The target is Protein Hook homolog 3, with this sequence: MFNVESAERVELCESLLTWIQTFNVDASCQTVEDLTNGVVMAQVLQKIDPVYFDENWLNRIKTEVGDNWRLKISNLKKILKGILDYNHEILGQQINDFTLPDVNLIGEHSDAAELGRMLQLILGCAVNCEQKQGNLLEVSVCI

The starting minibinder has this sequence: NRLEKAIAKLLKFFAEEYRELKKAGLSEEEFEERLEELQNAFSAAMRKIMEAQAEEEAREEEQ

This is the structural model for those sequences.
Amino acid sequence: MFNVESAERVELCESLLTWIQTFNVDASCQTVEDLTNGVVMAQVLQKIDPVYFDENWLNRIKTEVGDNWRLKISNLKKILKGILDYNHEILGQQINDFTLPDVNLIGEHSDAAELGRMLQLILGCAVNCEQKQGNLLEVSVCI
Amino acid sequence: NRLEKAIAKLLKFFAEEYRELKKAGLSEEEFEERLEELQNAFSAAMRKIMEAQAEEEAREEEQ
Repeated sequence: MFNVESAERVELCESLLTWIQTFNVDASCQTVEDLTNGVVMAQVLQKIDPVYFDENWLNRIKTEVGDNWRLKISNLKKILKGILDYNHEILGQQINDFTLPDVNLIGEHSDAAELGRMLQLILGCAVNCEQKQGNLLEVSVCI
Repeated sequence: NRLEKAIAKLLKFFAEEYRELKKAGLSEEEFEERLEELQNAFSAAMRKIMEAQAEEEAREEEQ
């Protein structure tokens, strides 16, 4: 039995990746590596709440990143800030600073466990947005 | 925490069901219909986890 907690974190990230894939966003999201530039996550957030995560917000995310880990981290920081502000301003919630994902590990090393923590925050946005709308049978975004 | 464990279990179940759905060899129309059903079931179950957490927190405040 090797590092069971590490395997659980990787499996969680893979499950969250599968959930992300069901949004049918434009950018590729077949692998953990595909998500590390932040483009898919930004597009998913816009599908979750297109009024808050509007075109101006989305346009701040650079789509031509390649293997440039500094640009990946820049995108991830903007996405994380957007998630935190959304929780505070729209959902009336405060996310615990001690549990924030390490975007440097995501951008530089494609760390699946830290990516999974970021994807869990996005899942929370989706679920809590649906509660705010009051119609839980409509699975899509808060529209 | 309790919420995170419940979310992880539900996500694992969702991912397994999605993978089986992809392997079923369905037509595009059948796949989309089944996927929508799966997404709806996932969201309903996730909402119940969140509601259970809120009820537990309310009881703890009474203590």

Binding has not been measured, and every structure and effect described here is a computed prediction.

What happens when the starting design, the first baseline, takes Arg19Asn in helix 1 and Ser43Trp, Met46Tyr and Met50His in helix 2? Predicted affinity falls. The new Trp43 lies against target Trp19, Leu123, Ala126 and Val127, and Tyr46 stays on target Val127, but His50 loses that contact. The binder also shifts, separating its Lys12, Ala15 and Phe42 from target Glu11, Ser15 and Trp19, respectively. These losses may outweigh what the tryptophan adds.

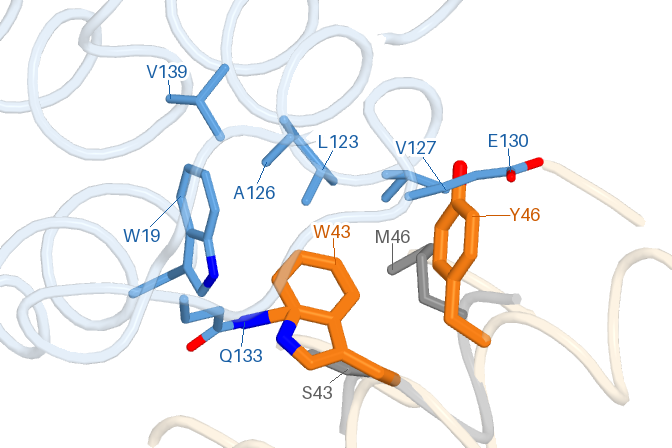
Binder changes Ser43Trp and Met46Tyr near target Trp19, Leu123 and Val127, with old side chains gray, new ones orange and target residues blue. The close-ups each come from a single predicted structure, whose polar contacts are dashed; the discussion ignores those that don't recur across predictions.

How does a mutant with Phe14Met and Tyr18Arg in helix 1 and Phe42Met and Arg47Lys in helix 2 fare? The calculation strongly disfavors it and finds no reliable placement. In the baseline, binder Phe14 touches target Trp19 and Thr22, binder Tyr18 covers target Thr18 and Thr22, and binder Phe42 meets target Trp19 and Leu123. Removing all three rings probably strips away central packing, though their effects cannot be separated.

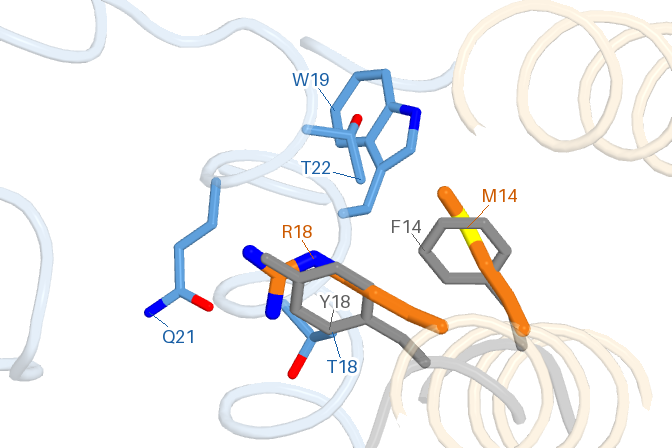
Phe14Met and Tyr18Arg beside target Thr18, Trp19 and Thr22.

What do Leu11Gln in helix 1 and Leu35Ala in helix 2 do? Their predicted effect is strongly negative, and the bound arrangement becomes uncertain. In the baseline, binder Leu11 rests on target Leu16 and Leu123, while binder Leu35 only grazes target Thr22. A polar amide may be costly among leucines, and the alanine could weaken the binder's own core.

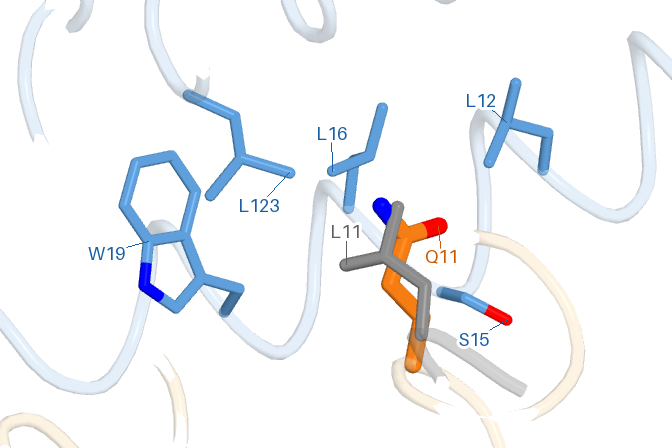
Leu11Gln with target Leu16 and Leu123.

What comes of Ala8Leu alone, in helix 1? Predicted affinity is essentially unchanged, so the baseline stays. Leucine packs against target Glu11 and Leu12, where alanine scarcely reaches the latter. However, the binder moves, and its Leu11 and Ala15 lose target Leu123 and Ser15, so gain and loss may cancel.

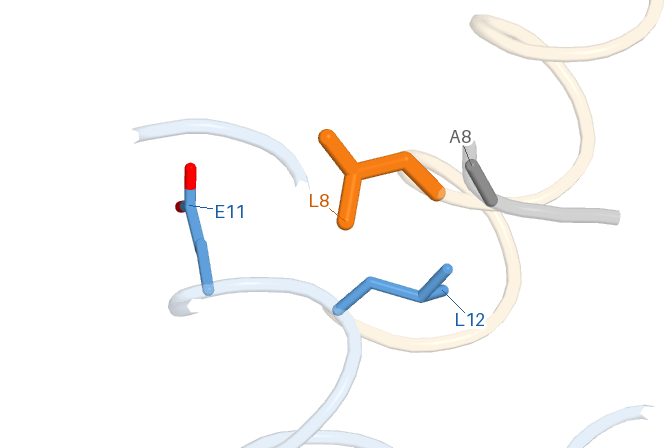
Ala8Leu beside target Glu11 and Leu12.

Does reversing a helix 2 charge with Glu51Arg matter? The predicted effect is positive, and this mutant becomes the baseline. Either side chain only brushes target Gln131, but binder Arg47 gains a salt bridge to target Glu130, and binder Met50 reaches target Leu123. The benefit seems indirect, perhaps because a more positive helix suits the nearby target glutamate.

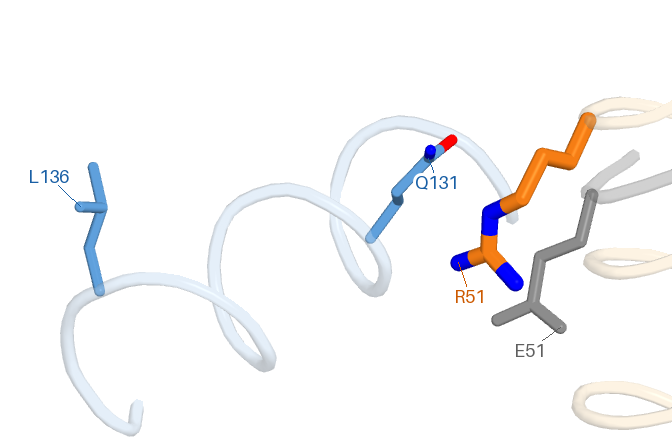
Glu51Arg near target Gln131.

What follows from Ile7Leu and Ala15Val in helix 1 together with Ser43Tyr in helix 2? The modelled interaction gets stronger, and all three changes are kept. Binder Ser43 hydrogen bonds to target Glu130, whereas Tyr43 hydrogen bonds to target Trp19 and lies against both it and target Ala126. A ring tipped with a hydroxyl plausibly suits tryptophan, which offers a flat face and a polar NH, but the tyrosine is not tested alone. Binder Val15 retains alanine's contacts with target Ser15 and Thr18, and Leu7 has no lasting partner. As the binder resettles, its Arg47 trades the salt bridge for a hydrogen bond to the backbone of target Val127.

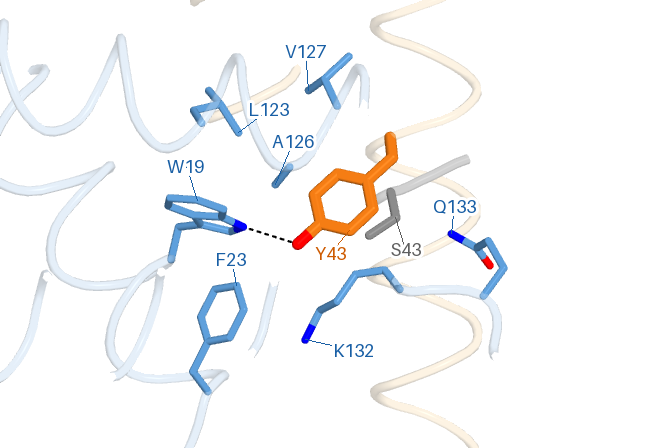
Ser43Tyr with target Trp19 and Ala126.

How do Glu4Asp and Phe14Asn in helix 1, with Tyr43Arg and Arg47Val in helix 2, compare? This mutant is far inferior by the score. Binder Asp4 and Arg43 form salt bridges with target Arg9 and Glu130, but binder positions 14 and 43 both let go of target Trp19, and Val47 lacks arginine's hydrogen bond. New charge pairs apparently do not make up for lost aromatic packing.

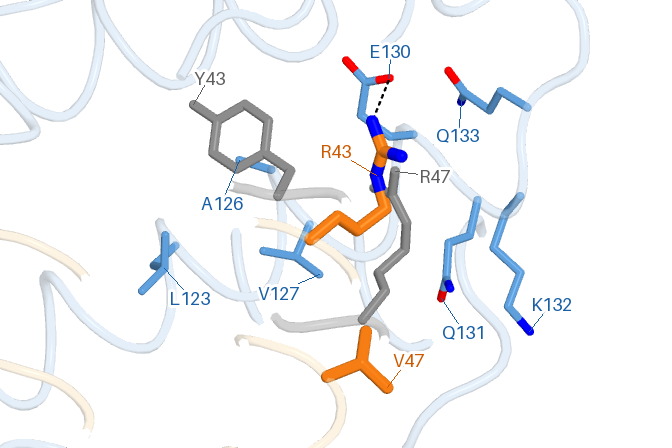
Tyr43Arg and Arg47Val near target Val127 and Glu130.

What if helix 1 takes two methionines, Leu7Met and Phe14Met? The modelled interaction gets weaker. Binder position 7 still has no stable contact. Met14 keeps target Trp19 but loses target Thr22, and binder Phe42 also slips off the tryptophan. This suggests that a rigid ring at position 14 supports the surrounding packing better than a flexible chain.

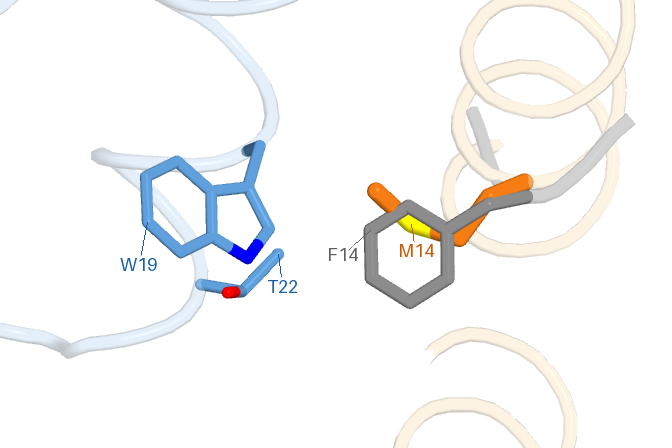
Phe14Met beside target Trp19 and Thr22.

What is the effect of Met50Phe by itself, in helix 2? The calculation disfavors it. The baseline methionine only skims target Val127, while phenylalanine settles against target Gly124 and Val127. The added contact does not explain the result.

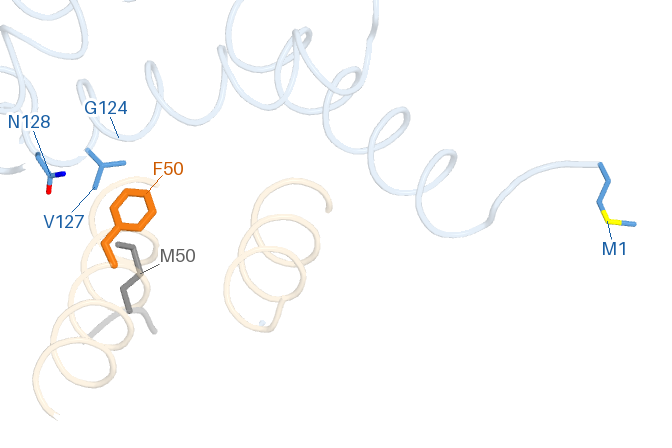
Met50Phe near target Gly124 and Val127.

And if Met50Phe comes with Glu32Met in the same helix, plus Glu4Leu and Leu11Ala in helix 1? Predicted affinity rises, and all four changes enter the baseline. Unlike the glutamate it replaces, binder Leu4 lies along target Glu5, Glu8 and Arg9, presumably on their carbon stems. Binder Ala11 gives up leucine's close packing with target Ser15 and Leu16, and Met32 has no regular partner.

The binder shifts, bringing its Leu7 onto target Leu12 and Gln120, while its Phe50 covers target Leu123 as well as Gly124 and Val127. Since Met50Phe alone is unfavorable, its companions must matter, perhaps by seating the helices differently.

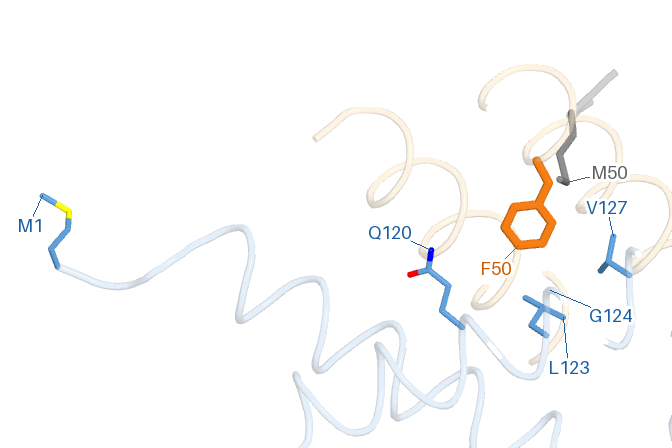
Met50Phe with target Leu123, Gly124 and Val127.

How does Ala8Leu in helix 1 behave now, paired with Gln39Leu in helix 2? The pair is superior by the score and is carried forward. Binder Leu8 turns alanine's light touch into packing against target Glu8, Glu11 and Leu12, and binder Lys5 gains a salt bridge to target Glu8. In exchange, binder Leu7 leaves target Leu12, and Leu39 cannot make glutamine's hydrogen bond to target Thr22. Ala8Leu is neutral in the starting design, so the difference could lie in the changes adopted since or in Gln39Leu.

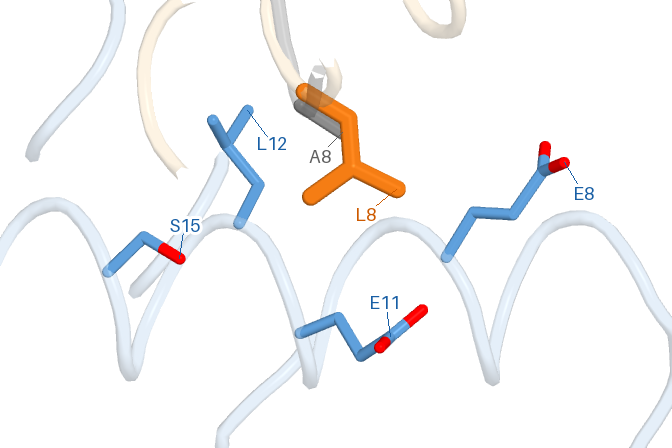
Ala8Leu among target Glu8, Glu11 and Leu12.

What do Asn40Pro and Gln53Glu do in helix 2? Predicted affinity falls sharply, and the binder cannot be placed with confidence. In the baseline, Asn40 merely brushes target Glu130 and Gln53 has no firm partner. The likely cause is structural, since proline lacks the backbone NH needed in the middle of a helix.

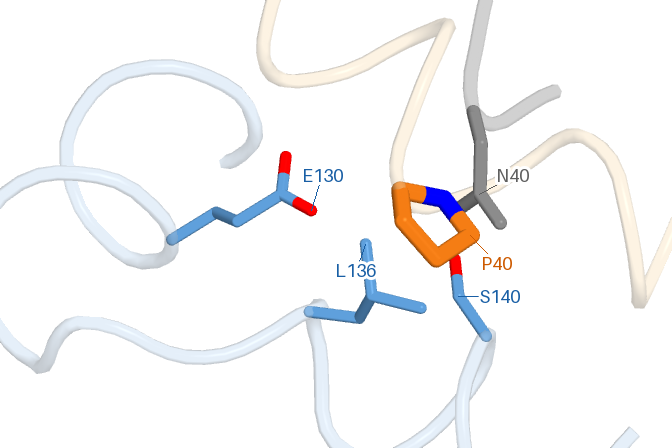
Asn40Pro, overlaid on the baseline pose, near target Glu130, Leu136 and Ser140.

What about Lys5Arg and Lys22Glu in helix 1, with Glu56Arg in helix 2? The predicted effect is about neutral, and the baseline stands. Binder Arg5 loses lysine's salt bridge to target Glu8, while binder Arg19 gains a hydrogen bond to target Thr18, possibly an even trade. Binder positions 22 and 56 make no persistent contact with either charge.

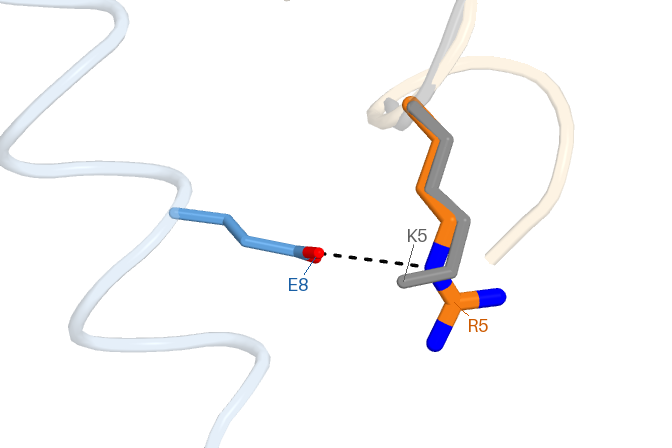
Lys5Arg beside target Glu8.

Where do Leu4Tyr in helix 1 and Tyr43Trp and Phe50Leu in helix 2 lead? The modelled interaction gets much weaker, with no dependable arrangement. Three contact sites change at once: binder Leu4 on target Glu5, Glu8 and Arg9; binder Tyr43 on target Trp19 and Leu137; and binder Phe50 around target Gly124. The larger side chains may crowd their sites, and tyrosine's hydroxyl is gone, but no single change can be blamed.

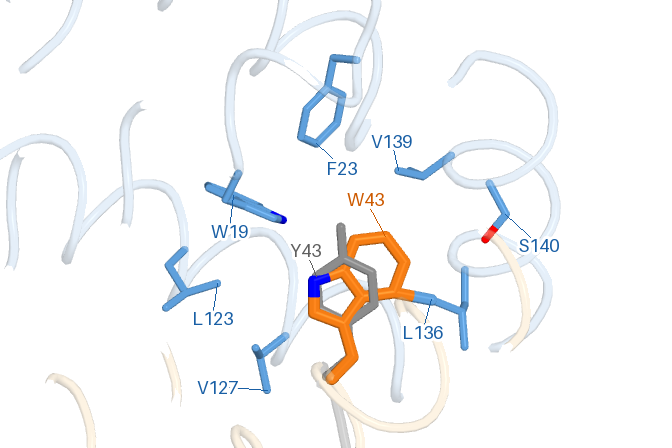
Tyr43Trp near target Trp19, Phe23 and Leu123.

How does the binder respond to Leu3Glu in helix 1 and Phe42Met, Tyr43Ile and Glu57Asp in helix 2? The mutant is heavily disfavored by the calculation. Binder Met42 loses phenylalanine's hold on target Trp19 and Leu123. Ile43 touches target Val127 in place of Trp19 and Leu137, and binder Phe50 loses target Leu123. Binder positions 3 and 57 hardly engage the target, so the missing rings are the likelier cause.

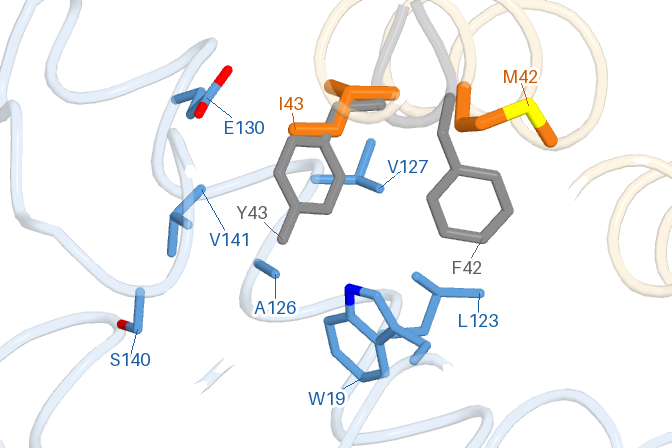
Tyr43Ile and Phe42Met with target Trp19, Leu123 and Val127.

What does Lys5Arg do on its own in helix 1? Predicted affinity holds about level, and lysine stays. Here both side chains form a salt bridge with target Glu8, suggesting that either positive group serves.

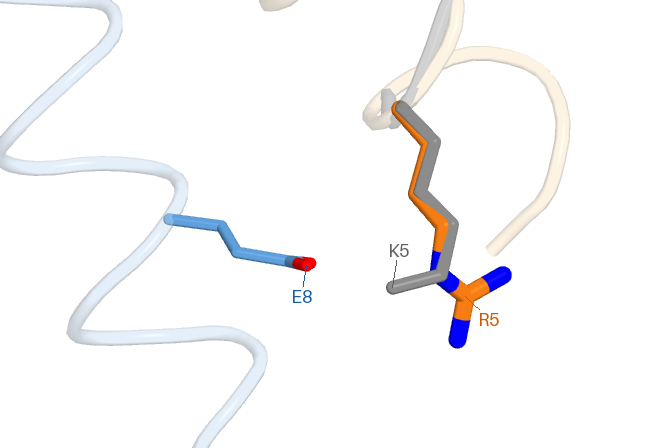
Lys5Arg with target Glu8.

Does Arg51Leu in helix 2 make a difference? It is roughly equal by the score and is not adopted. Arginine only grazes target Gln131, and leucine has no consistent contact. The earlier benefit of Glu51Arg may therefore owe more to removing the glutamate than to adding a positive charge.

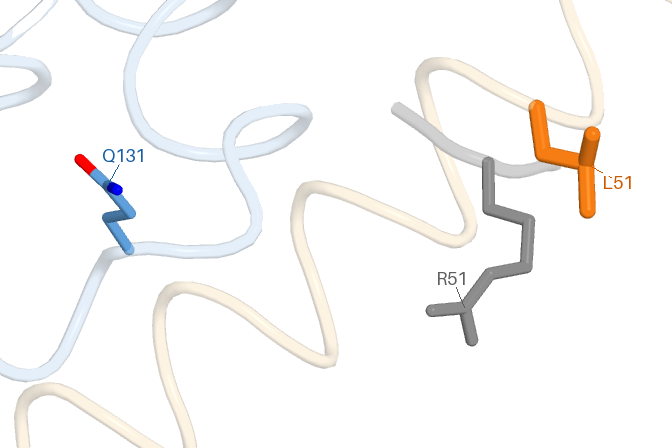
Arg51Leu near target Gln131.

What results from Tyr18Lys in helix 1 with Met32Glu and Glu62Ala in helix 2? The calculation shows no clear preference, so the baseline remains. Binder Lys18 keeps target Thr22 but loses target Thr18, Glu32 drops a contact that methionine now makes with target Ile143, and position 62 stays unengaged. The lost contacts appear dispensable in this combination.

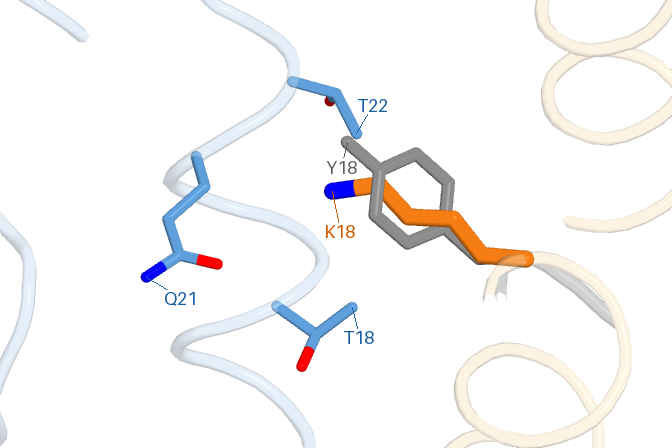
Tyr18Lys beside target Thr18 and Thr22.

The best design overall carries Glu4Leu, Ile7Leu, Ala8Leu, Leu11Ala, Ala15Val, Glu32Met, Gln39Leu, Ser43Tyr, Met50Phe and Glu51Arg. It is far superior to the start by the score, and its interface is predicted with confidence. Its sequence is: NRLLKALLKLAKFFVEEYRELKKAGLSEEEFMERLEELLNAFYAAMRKIFRAQAEEEAREEEQ

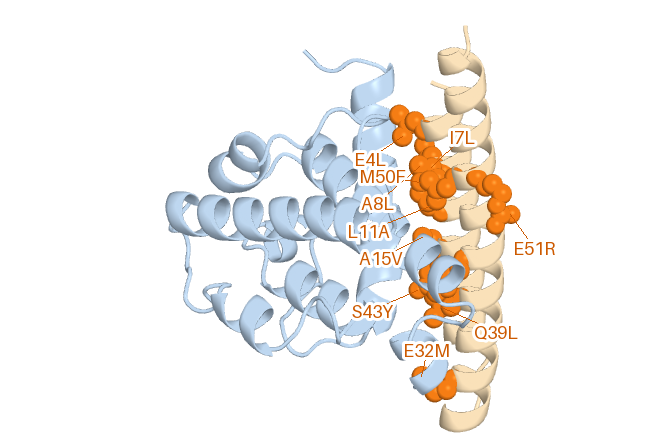
The whole final complex, with the target pale blue, the binder pale orange and side chains that differ from the start as orange spheres.

Against this target, the predictions favor aromatic rings around target Trp19 and Leu123: phenylalanine at binder positions 14 and 42, and a hydrogen-bonding tyrosine at 43. Along helix 1, they favor Leu4 and Leu8 against the target stretch from Glu5 to Leu12, and a compact nonpolar residue at 15 against target Ser15 and Thr18. On helix 2, Phe50 covers target Leu123, Gly124 and Val127. Both Phe50 and Leu8 appear in improved mutants only alongside other changes, in designs with a small Ala11.

Around this core, the favored design sets binder Lys5, Lys12 and Arg47 opposite target Glu8, Glu11 and Glu130, respectively. Arginine also serves at binder position 5, and positions 18 and 32 seem tolerant. The predictions argue against glutamate at binder position 51 and, on the evidence of combined changes, against glutamine at 11, proline within helix 2, and trading the central rings for flexible or polar side chains, even when new salt bridges result.